The target is an acylphosphatase from the Parcubacteria group.

Target sequence: MKNIVRIRIRITGRVQGVGFRYFVRDAARKYYIKGLVKNNSDGSLEIDAESTRTNILSFIEEIKRGPAFSKVDQCETAVQEKTKGYSAFRVE

Starting nanobody, numbered sequentially along the chain: QVQLQESGGGLVQAGGSLRLSCVASGRISSDYDYVWFRQAPGKERKFVAAILLGETFYAESVKGRFTISRDNAKNTVHLQMNSLKPEDTAVYYCHSGYEDDDDQYWGKGTQVTVSS

Co-folded model of the target and the binder:
């Protein structure tokens, strides 16, 4: 069984109202990521992502670029001790 | 199977530095991921720093102060901790695993205490 990494990602900048959550969903499908993405009340974007480490790294590189008209100021990551076992990727 | 042993913890004044080491033994691969976690009394374990396929990651609270590095020749991962704060007081744990392996390997932890 492959070792699944869970990583939480918080993205700040001009990242709400620019289609970023759907950009993240599309990237998650491309790189076989399970988890979720949501807008935070402080204007940031929160992602909880589970996959192999190779897929996670490719995913992170893509979401750092963001969709047109976005501006990523910071991309904070936190590797998690335990997985949650997501079965799909959800936009919340 | 891999065995991990942390060392380098201790008591240090705020603003000081410590260097933690994690020595891995047993069946070891350059493909291992290494993660440092820490746990303050009564708190859950929290991420500190990681190496995933040669890429480094840091918790925001330690970015710029801590540096994770790997010495493949000695099968050792280091955490250089500079500008230490009382909030860094915790037991620090080394964690490792293969991408294609169910096994998760933990050290016993090393205590870091930062006094003001």
């Amino acid at each position: 069984m492959k070792n699944i990494v869970r990583i939480r990602i918080r993205i700040t900048g001009r990242v709400q109202g620019v289609g970023f959550r759907y950009f993240v969903r599309d990237a998650a499908r491309k790189y076989y990521i399970k988890g979720l993405v949501k807008n935070n009340s402080d204007g940031s974007l929160e992602i909880d992502a589970e996959s192999t480490r190779t897929n996670i790294l490719s995913f992170i590189e893509e979401i750092k670029r963001g969709p047109a008209f976005s501006k990523v100021d910071q991309c904070e990551t936190a590797v998690q001790e335990k997985t949650k076992g997501y079965s799909a990727f959800r936009v919340e | 199977q891999v065995q991990l042993q942390e060392s380098g913890g201790g008591l240090v004044q705020a603003g000081g530095s410590l260097r933690l080491s994690c020595v891995a033994s047993g069946r070891i691969s350059s493909d291992y991921d290494y993660v440092w976690f820490r746990q303050a009394p009564g708190k859950e374990r929290k991420f500190v720093a990681a190496i995933l396929l040669g890429e480094t990651f840091y918790a925001e609270s330690v970015k710029g102060r801590f540096t994770i590095s790997r010495d493949n020749a000695k099968n050792t991962v280091h955490l250089q901790m500079n500008s230490l704060k009382p909030e860094d007081t915790a037991v620090y744990y080394c964690h490792s695993g293969y991408e294609d392996d169910d096994d998760q390997y933990w050290g016993k932890g090393t205590q870091v205490t930062v006094s003001s």

All structures and outcomes here come from computer predictions assessed at the interface, not from measurements.

## Mutant 1: G54K

After G54K, the binder is predicted to show a large loss in affinity relative to the starting design, our first incumbent. G54, in the binder's CDR2, has no steady target contact, and the mutant has no reliable pose. Contacts do not explain this; perhaps the loop needs glycine's backbone freedom.

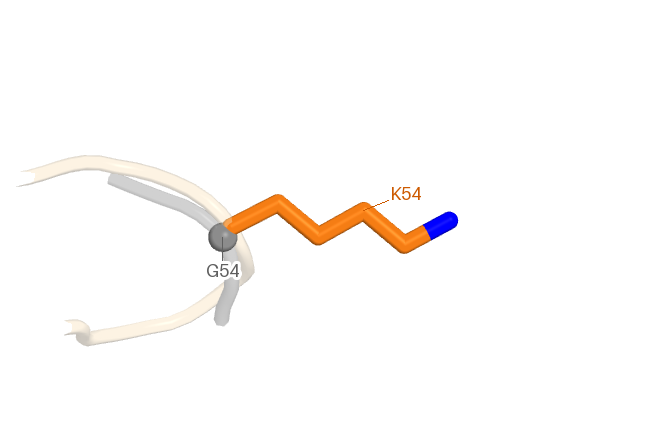
G54K laid onto the earlier pose, with the old side chain gray, the new one orange and no target residue (blue in other close-ups) near enough to draw. In every panel, a dashed line is a polar contact in that particular model; some don't hold up in repeat predictions, and the text doesn't count them.

## Mutant 2: D100S

The D100S variant is built from the incumbent, and is predicted to be the weaker binder. D100, in CDR3, only grazes target M1. Serine removes a charge and leaves the pose uncertain, but so faint a contact offers little explanation.

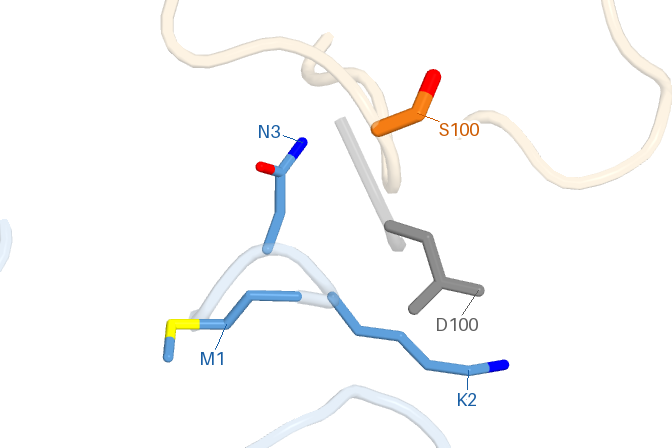
D100S beside target M1, K2 and N3.

## Mutant 3: L53I

In the L53I variant, the modelled bond with the target is far weaker than in the incumbent. Binder L53, in CDR2, rests against the target helix bearing R53, T54 and L57; with isoleucine, no dependable pose emerges. Isoleucine is similarly hydrophobic but branches nearer the backbone, so shape probably matters here.

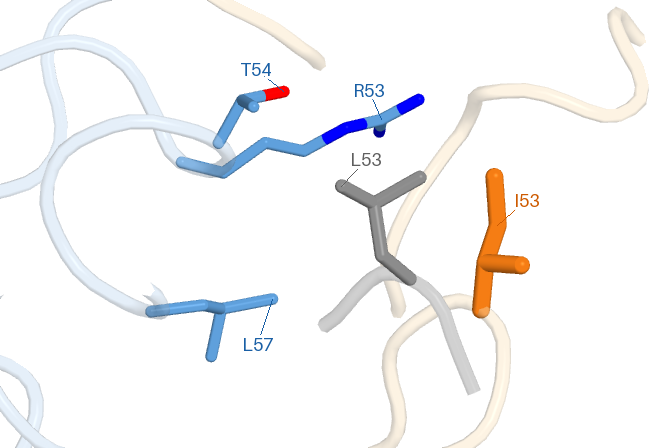
L53I laid onto the earlier pose, with target R53, T54 and L57.

## Mutant 4: D102P

Here is the call for D102P: predicted binding is sharply down. D102, in CDR3, has no lasting target contact, yet the mutant cannot be placed with confidence. Proline restricts the backbone and may distort the loop at this point.

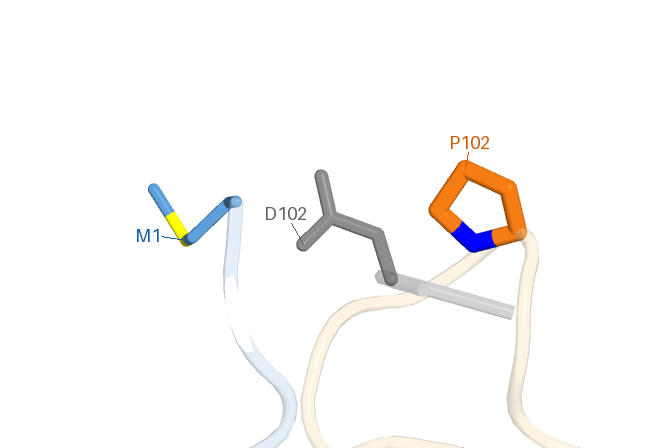
D102P laid onto the earlier pose, near target M1.

## Mutant 5: L53V/G97L/D100S

Against the incumbent, L53V/G97L/D100S likely loses on predicted binding. Valine shortens the CDR2 side chain lying on the target helix. In CDR3, leucine adds bulk where G97 brushes target N3, and D100S has already lost alone. The pose is uncertain, and we cannot divide the blame.

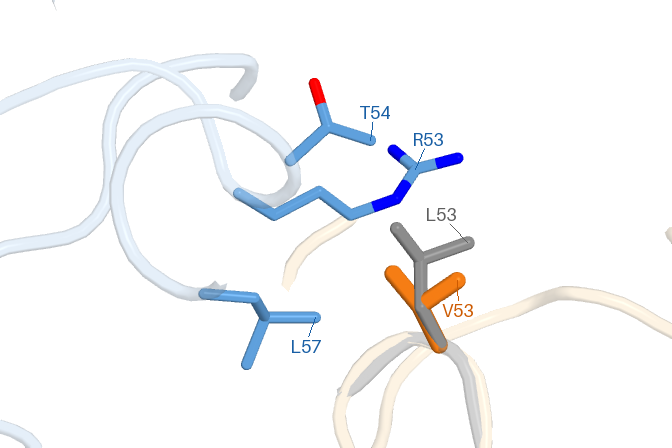
L53V with target R53, T54 and L57.

## Mutant 6: S29G/Y98S/E99D

After S29G/Y98S/E99D, the binder is predicted to gain affinity over the incumbent. Position 29, in CDR1, has no steady contact before or after. In CDR3, Y98 skims target N3, and S98 skims both N3 and R53.

The larger change is at binder position 99. Glutamate forms a salt bridge with target R53. The shorter aspartate keeps it, packs against T52 and R53, and hydrogen-bonds to T54 and to the backbone of R53 and T54. Binder D31 meanwhile loses its backbone hydrogen bond to R53. E99D is a plausible cause, but this mutant does not isolate it. All three swaps carry forward.

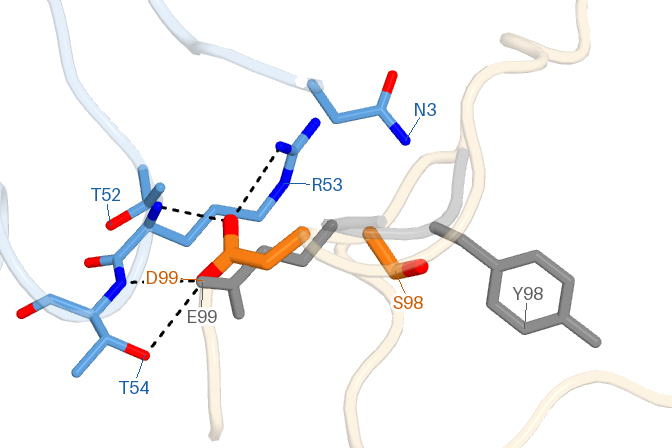
E99D and Y98S with target N3, T52, R53 and T54.

## Mutant 7: F57L/S98L/D102Q

The F57L/S98L/D102Q variant, built from the new incumbent, is predicted to be much the weaker binder. Binder F57, in CDR2, covers target L57, I60 and T77, while S98 and D102 make only glancing contacts. No trustworthy pose remains. Losing the aromatic ring may matter, though either CDR3 swap could contribute.

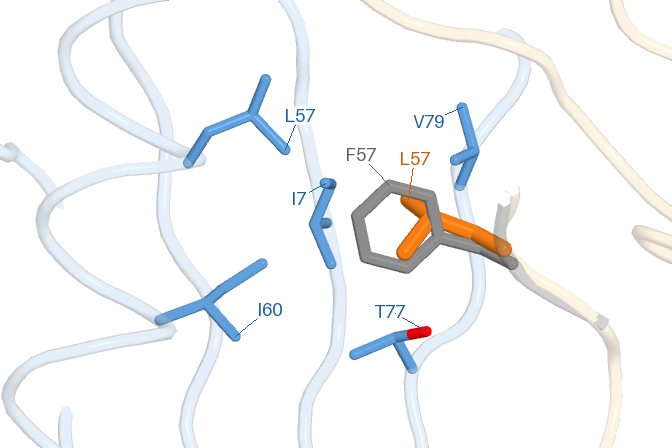
F57L with target I7, L57, I60, T77 and V79.

## Mutant 8: L53F/Y58W/G97R

In the L53F/Y58W/G97R variant, the computed bond is far weaker than in the incumbent. All three side chains grow: L53 against the target helix, Y58 where it brushes target T77, and G97 beside target R53. The pose is unresolved. Crowding or repulsion between arginines could be responsible.

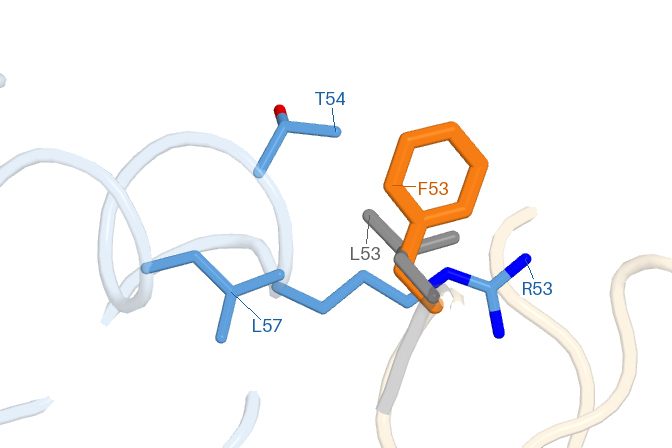
L53F with target R53, T54 and L57.

## Mutant 9: D99E

Here is the call for D99E: predicted binding is down. Glutamate retains the hydrogen bonds to target R53 and T54, but loses the R53 salt bridge and the packing on T52. It adds a backbone hydrogen bond with target N3, and binder D100 pairs with target K2, evidently without compensating. This reversal isolates position 99 and suggests that aspartate's shorter reach places the charge better.

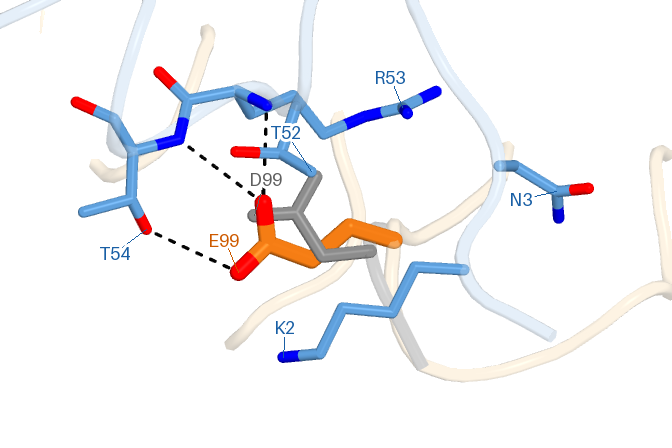
D99E with target K2, N3, T52, R53 and T54.

## Mutant 10: D99Q

Against the incumbent, D99Q likely loses heavily on predicted binding. Glutamine has glutamate's length but no charge, so it cannot reproduce aspartate's salt bridge with target R53, and no convincing pose appears. Together with D99E, this suggests that both charge and length count.

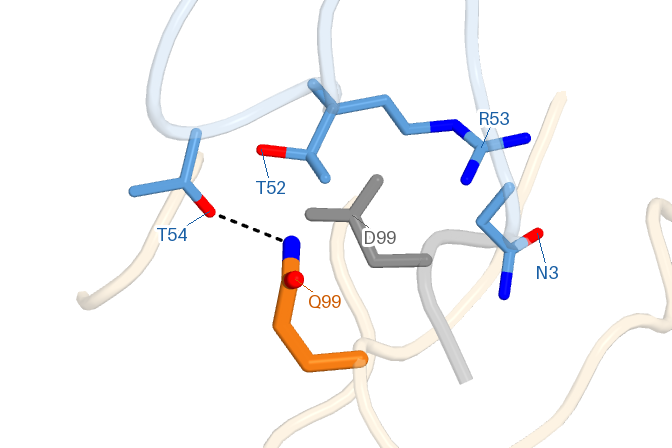
D99Q with target N3, T52, R53 and T54.

## Mutant 11: F57V

After F57V, the binder is expected to lose much of the incumbent's affinity, and its pose is uncertain. Phenylalanine spans target L57, I60 and T77. Valine is hydrophobic too, but probably too small to cover that patch.

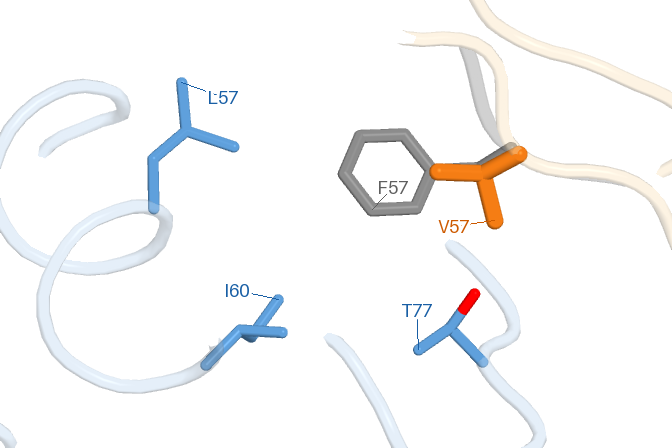
F57V laid onto the earlier pose, with target L57, I60 and T77.

## Mutant 12: D100Y

The D100Y variant, built from the incumbent, is predicted to be the stronger binder. D100 grazes target N3, whereas tyrosine has no steady contact. Elsewhere, binder Q104 gains a hydrogen bond to the backbone of target K2, so the benefit may come indirectly through loop shape. Serine lost here on the starting design, so removing the charge seems insufficient. Y100 joins the incumbent.

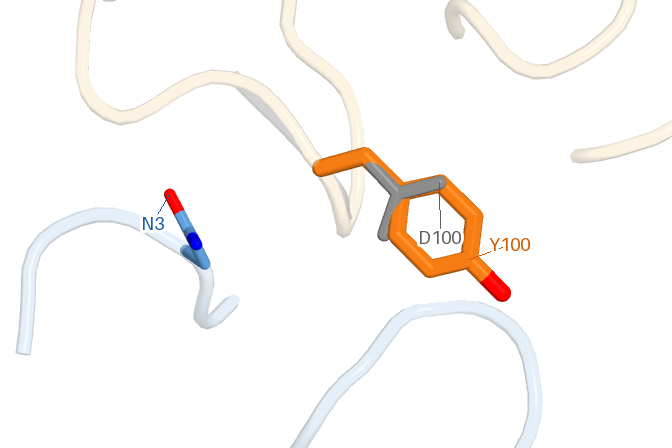
D100Y near target N3.

## Mutant 13: D33Q

In the D33Q variant, the predicted bond is far weaker than in the incumbent. D33, in CDR1, lies against target R53 and forms a salt bridge with it. Neutral glutamine yields no reliable pose, suggesting that this arginine needs its CDR1 partner even with binder D99 present.

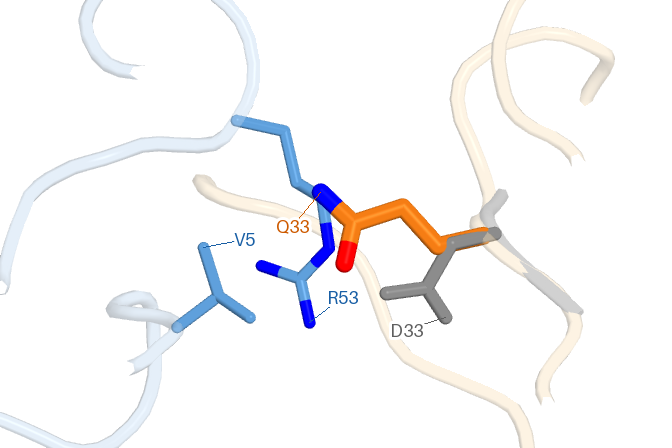
D33Q laid onto the earlier pose, with target V5 and R53.

## Mutant 14: D101P

Here is the call for D101P: predicted binding is up. Aspartate only brushes target N3, while proline nestles against K2 and N3. Binder D31 regains its backbone hydrogen bond to target R53 and adds a salt bridge. Binder D99 gains packing on K2 but loses it on T52, and binder E55 leaves target L57.

Proline may hold CDR3 in a shape suited to the target's N-terminus. It failed at neighbouring position 102, so placement appears critical. P101 carries forward.

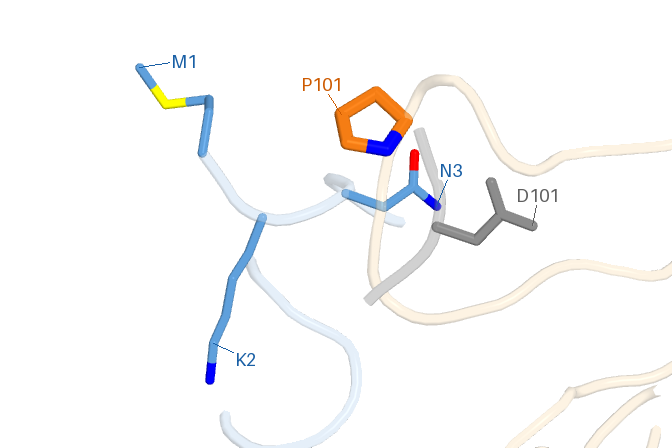
D101P with the old binder laid onto the new pose, beside target M1, K2 and N3.

## Mutant 15: D31N/D33R/A59H

Against the incumbent, D31N/D33R/A59H likely loses by a wide margin on predicted binding. Both CDR1 aspartates form salt bridges with target R53; one becomes neutral and the other positive. A59, in CDR2, only skims target T77. The pose is unresolved, and lost charge pairing is a reasonable but unisolated explanation.

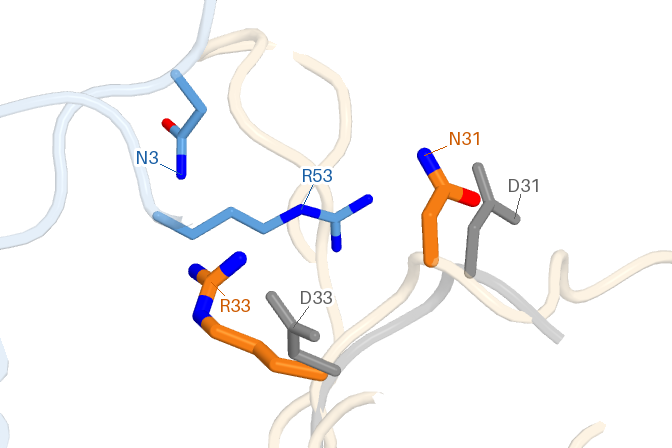
D33R and D31N laid onto the earlier pose, with target N3 and R53.

## Mutant 16: D31E/F57N/D99T

After D31E/F57N/D99T, the binder is predicted to fall far below the incumbent in affinity. The swaps lengthen an acid paired with target R53, replace the ring on target L57 and T77 with a small polar group, and remove D99's salt bridges to target K2 and R53. Any of these could explain why no dependable pose forms.

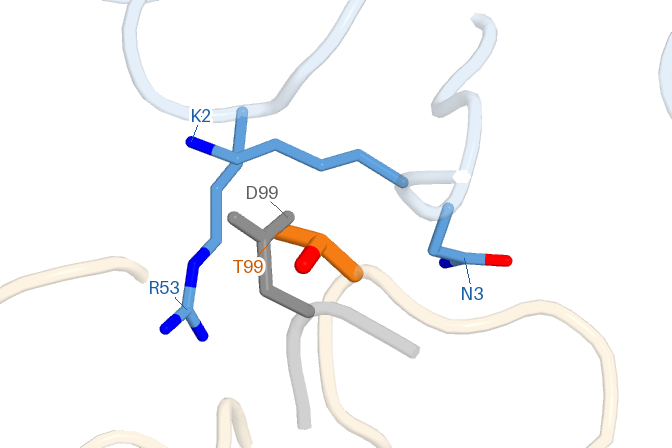
D99T laid onto the earlier pose, with target K2, N3 and R53.

## Mutant 17: Y32N/D33W/F57L

The Y32N/D33W/F57L variant, built from the incumbent, is modelled as much the weaker binder, with an uncertain pose. Y32, in CDR1, merely grazes target R53, but tryptophan removes D33's salt bridge and leucine shrinks the side chain on target L57 and T77. This fits D33Q and F57V without singling out a cause.

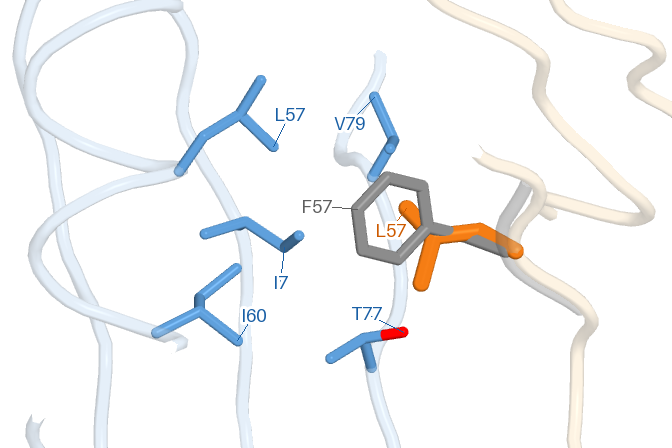
F57L laid onto the earlier pose, with target I7, L57, I60, T77 and V79.

## Mutant 18: A50S/L53N/Y58F

In the A50S/L53N/Y58F variant, the computed bond is far weaker than in the incumbent. In CDR2, A50 and Y58 lightly touch target V79 and T77 respectively, while L53 packs against the target helix. No credible pose results. Polar asparagine may suit that helix poorly, though the swaps are not separated.

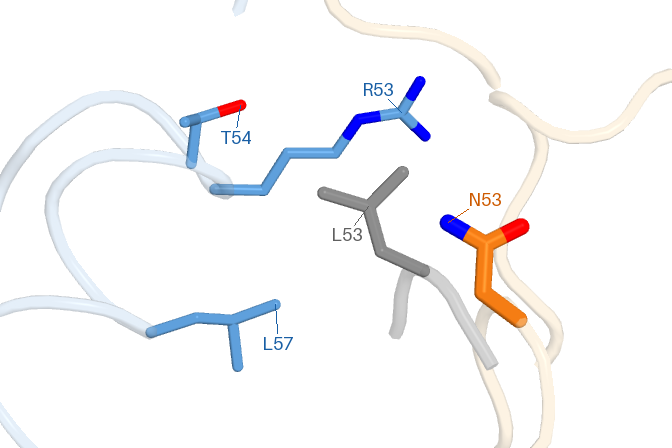
L53N laid onto the earlier pose, with target R53, T54 and L57.

## What the target wants

The overall best is mutant 14, carrying S29G/Y98S/E99D/D100Y/D101P. It is predicted to bind far better than the starting design, with a confidently modelled interface.

Final sequence: QVQLQESGGGLVQAGGSLRLSCVASGRIGSDYDYVWFRQAPGKERKFVAAILLGETFYAESVKGRFTISRDNAKNTVHLQMNSLKPEDTAVYYCHSGSDYPDDQYWGKGTQVTVSS

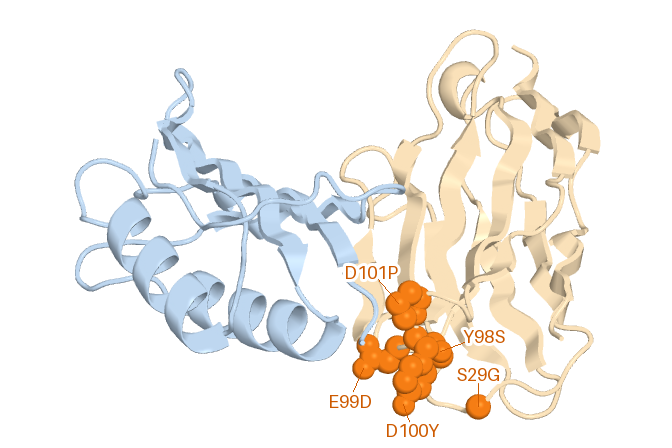
The final complex, with the target pale blue, the binder pale orange and side chains that differ from the start as orange spheres.

The predictions favor acids around target R53, supplied by binder D31, D33 and D99. The evidence is clearest at 33 and 99, and at 99, which also pairs with target K2, aspartate beats glutamate.

They also favor well-fitted hydrophobic side chains on the target helix: leucine at binder 53 and phenylalanine at binder 57. Binder V35, F37, F47 and W106 pack along target A78 to E81, and binder R45 pairs with E81, though none is varied here. Near the target's N-terminus, CDR3 does best with tyrosine at 100 and proline at 101.

The predictions argue against neutralizing the acids at binder 33 or 99, reshaping L53 or shrinking F57. They also disfavor G54K and D102P, which show that a residue can matter without steadily touching the target.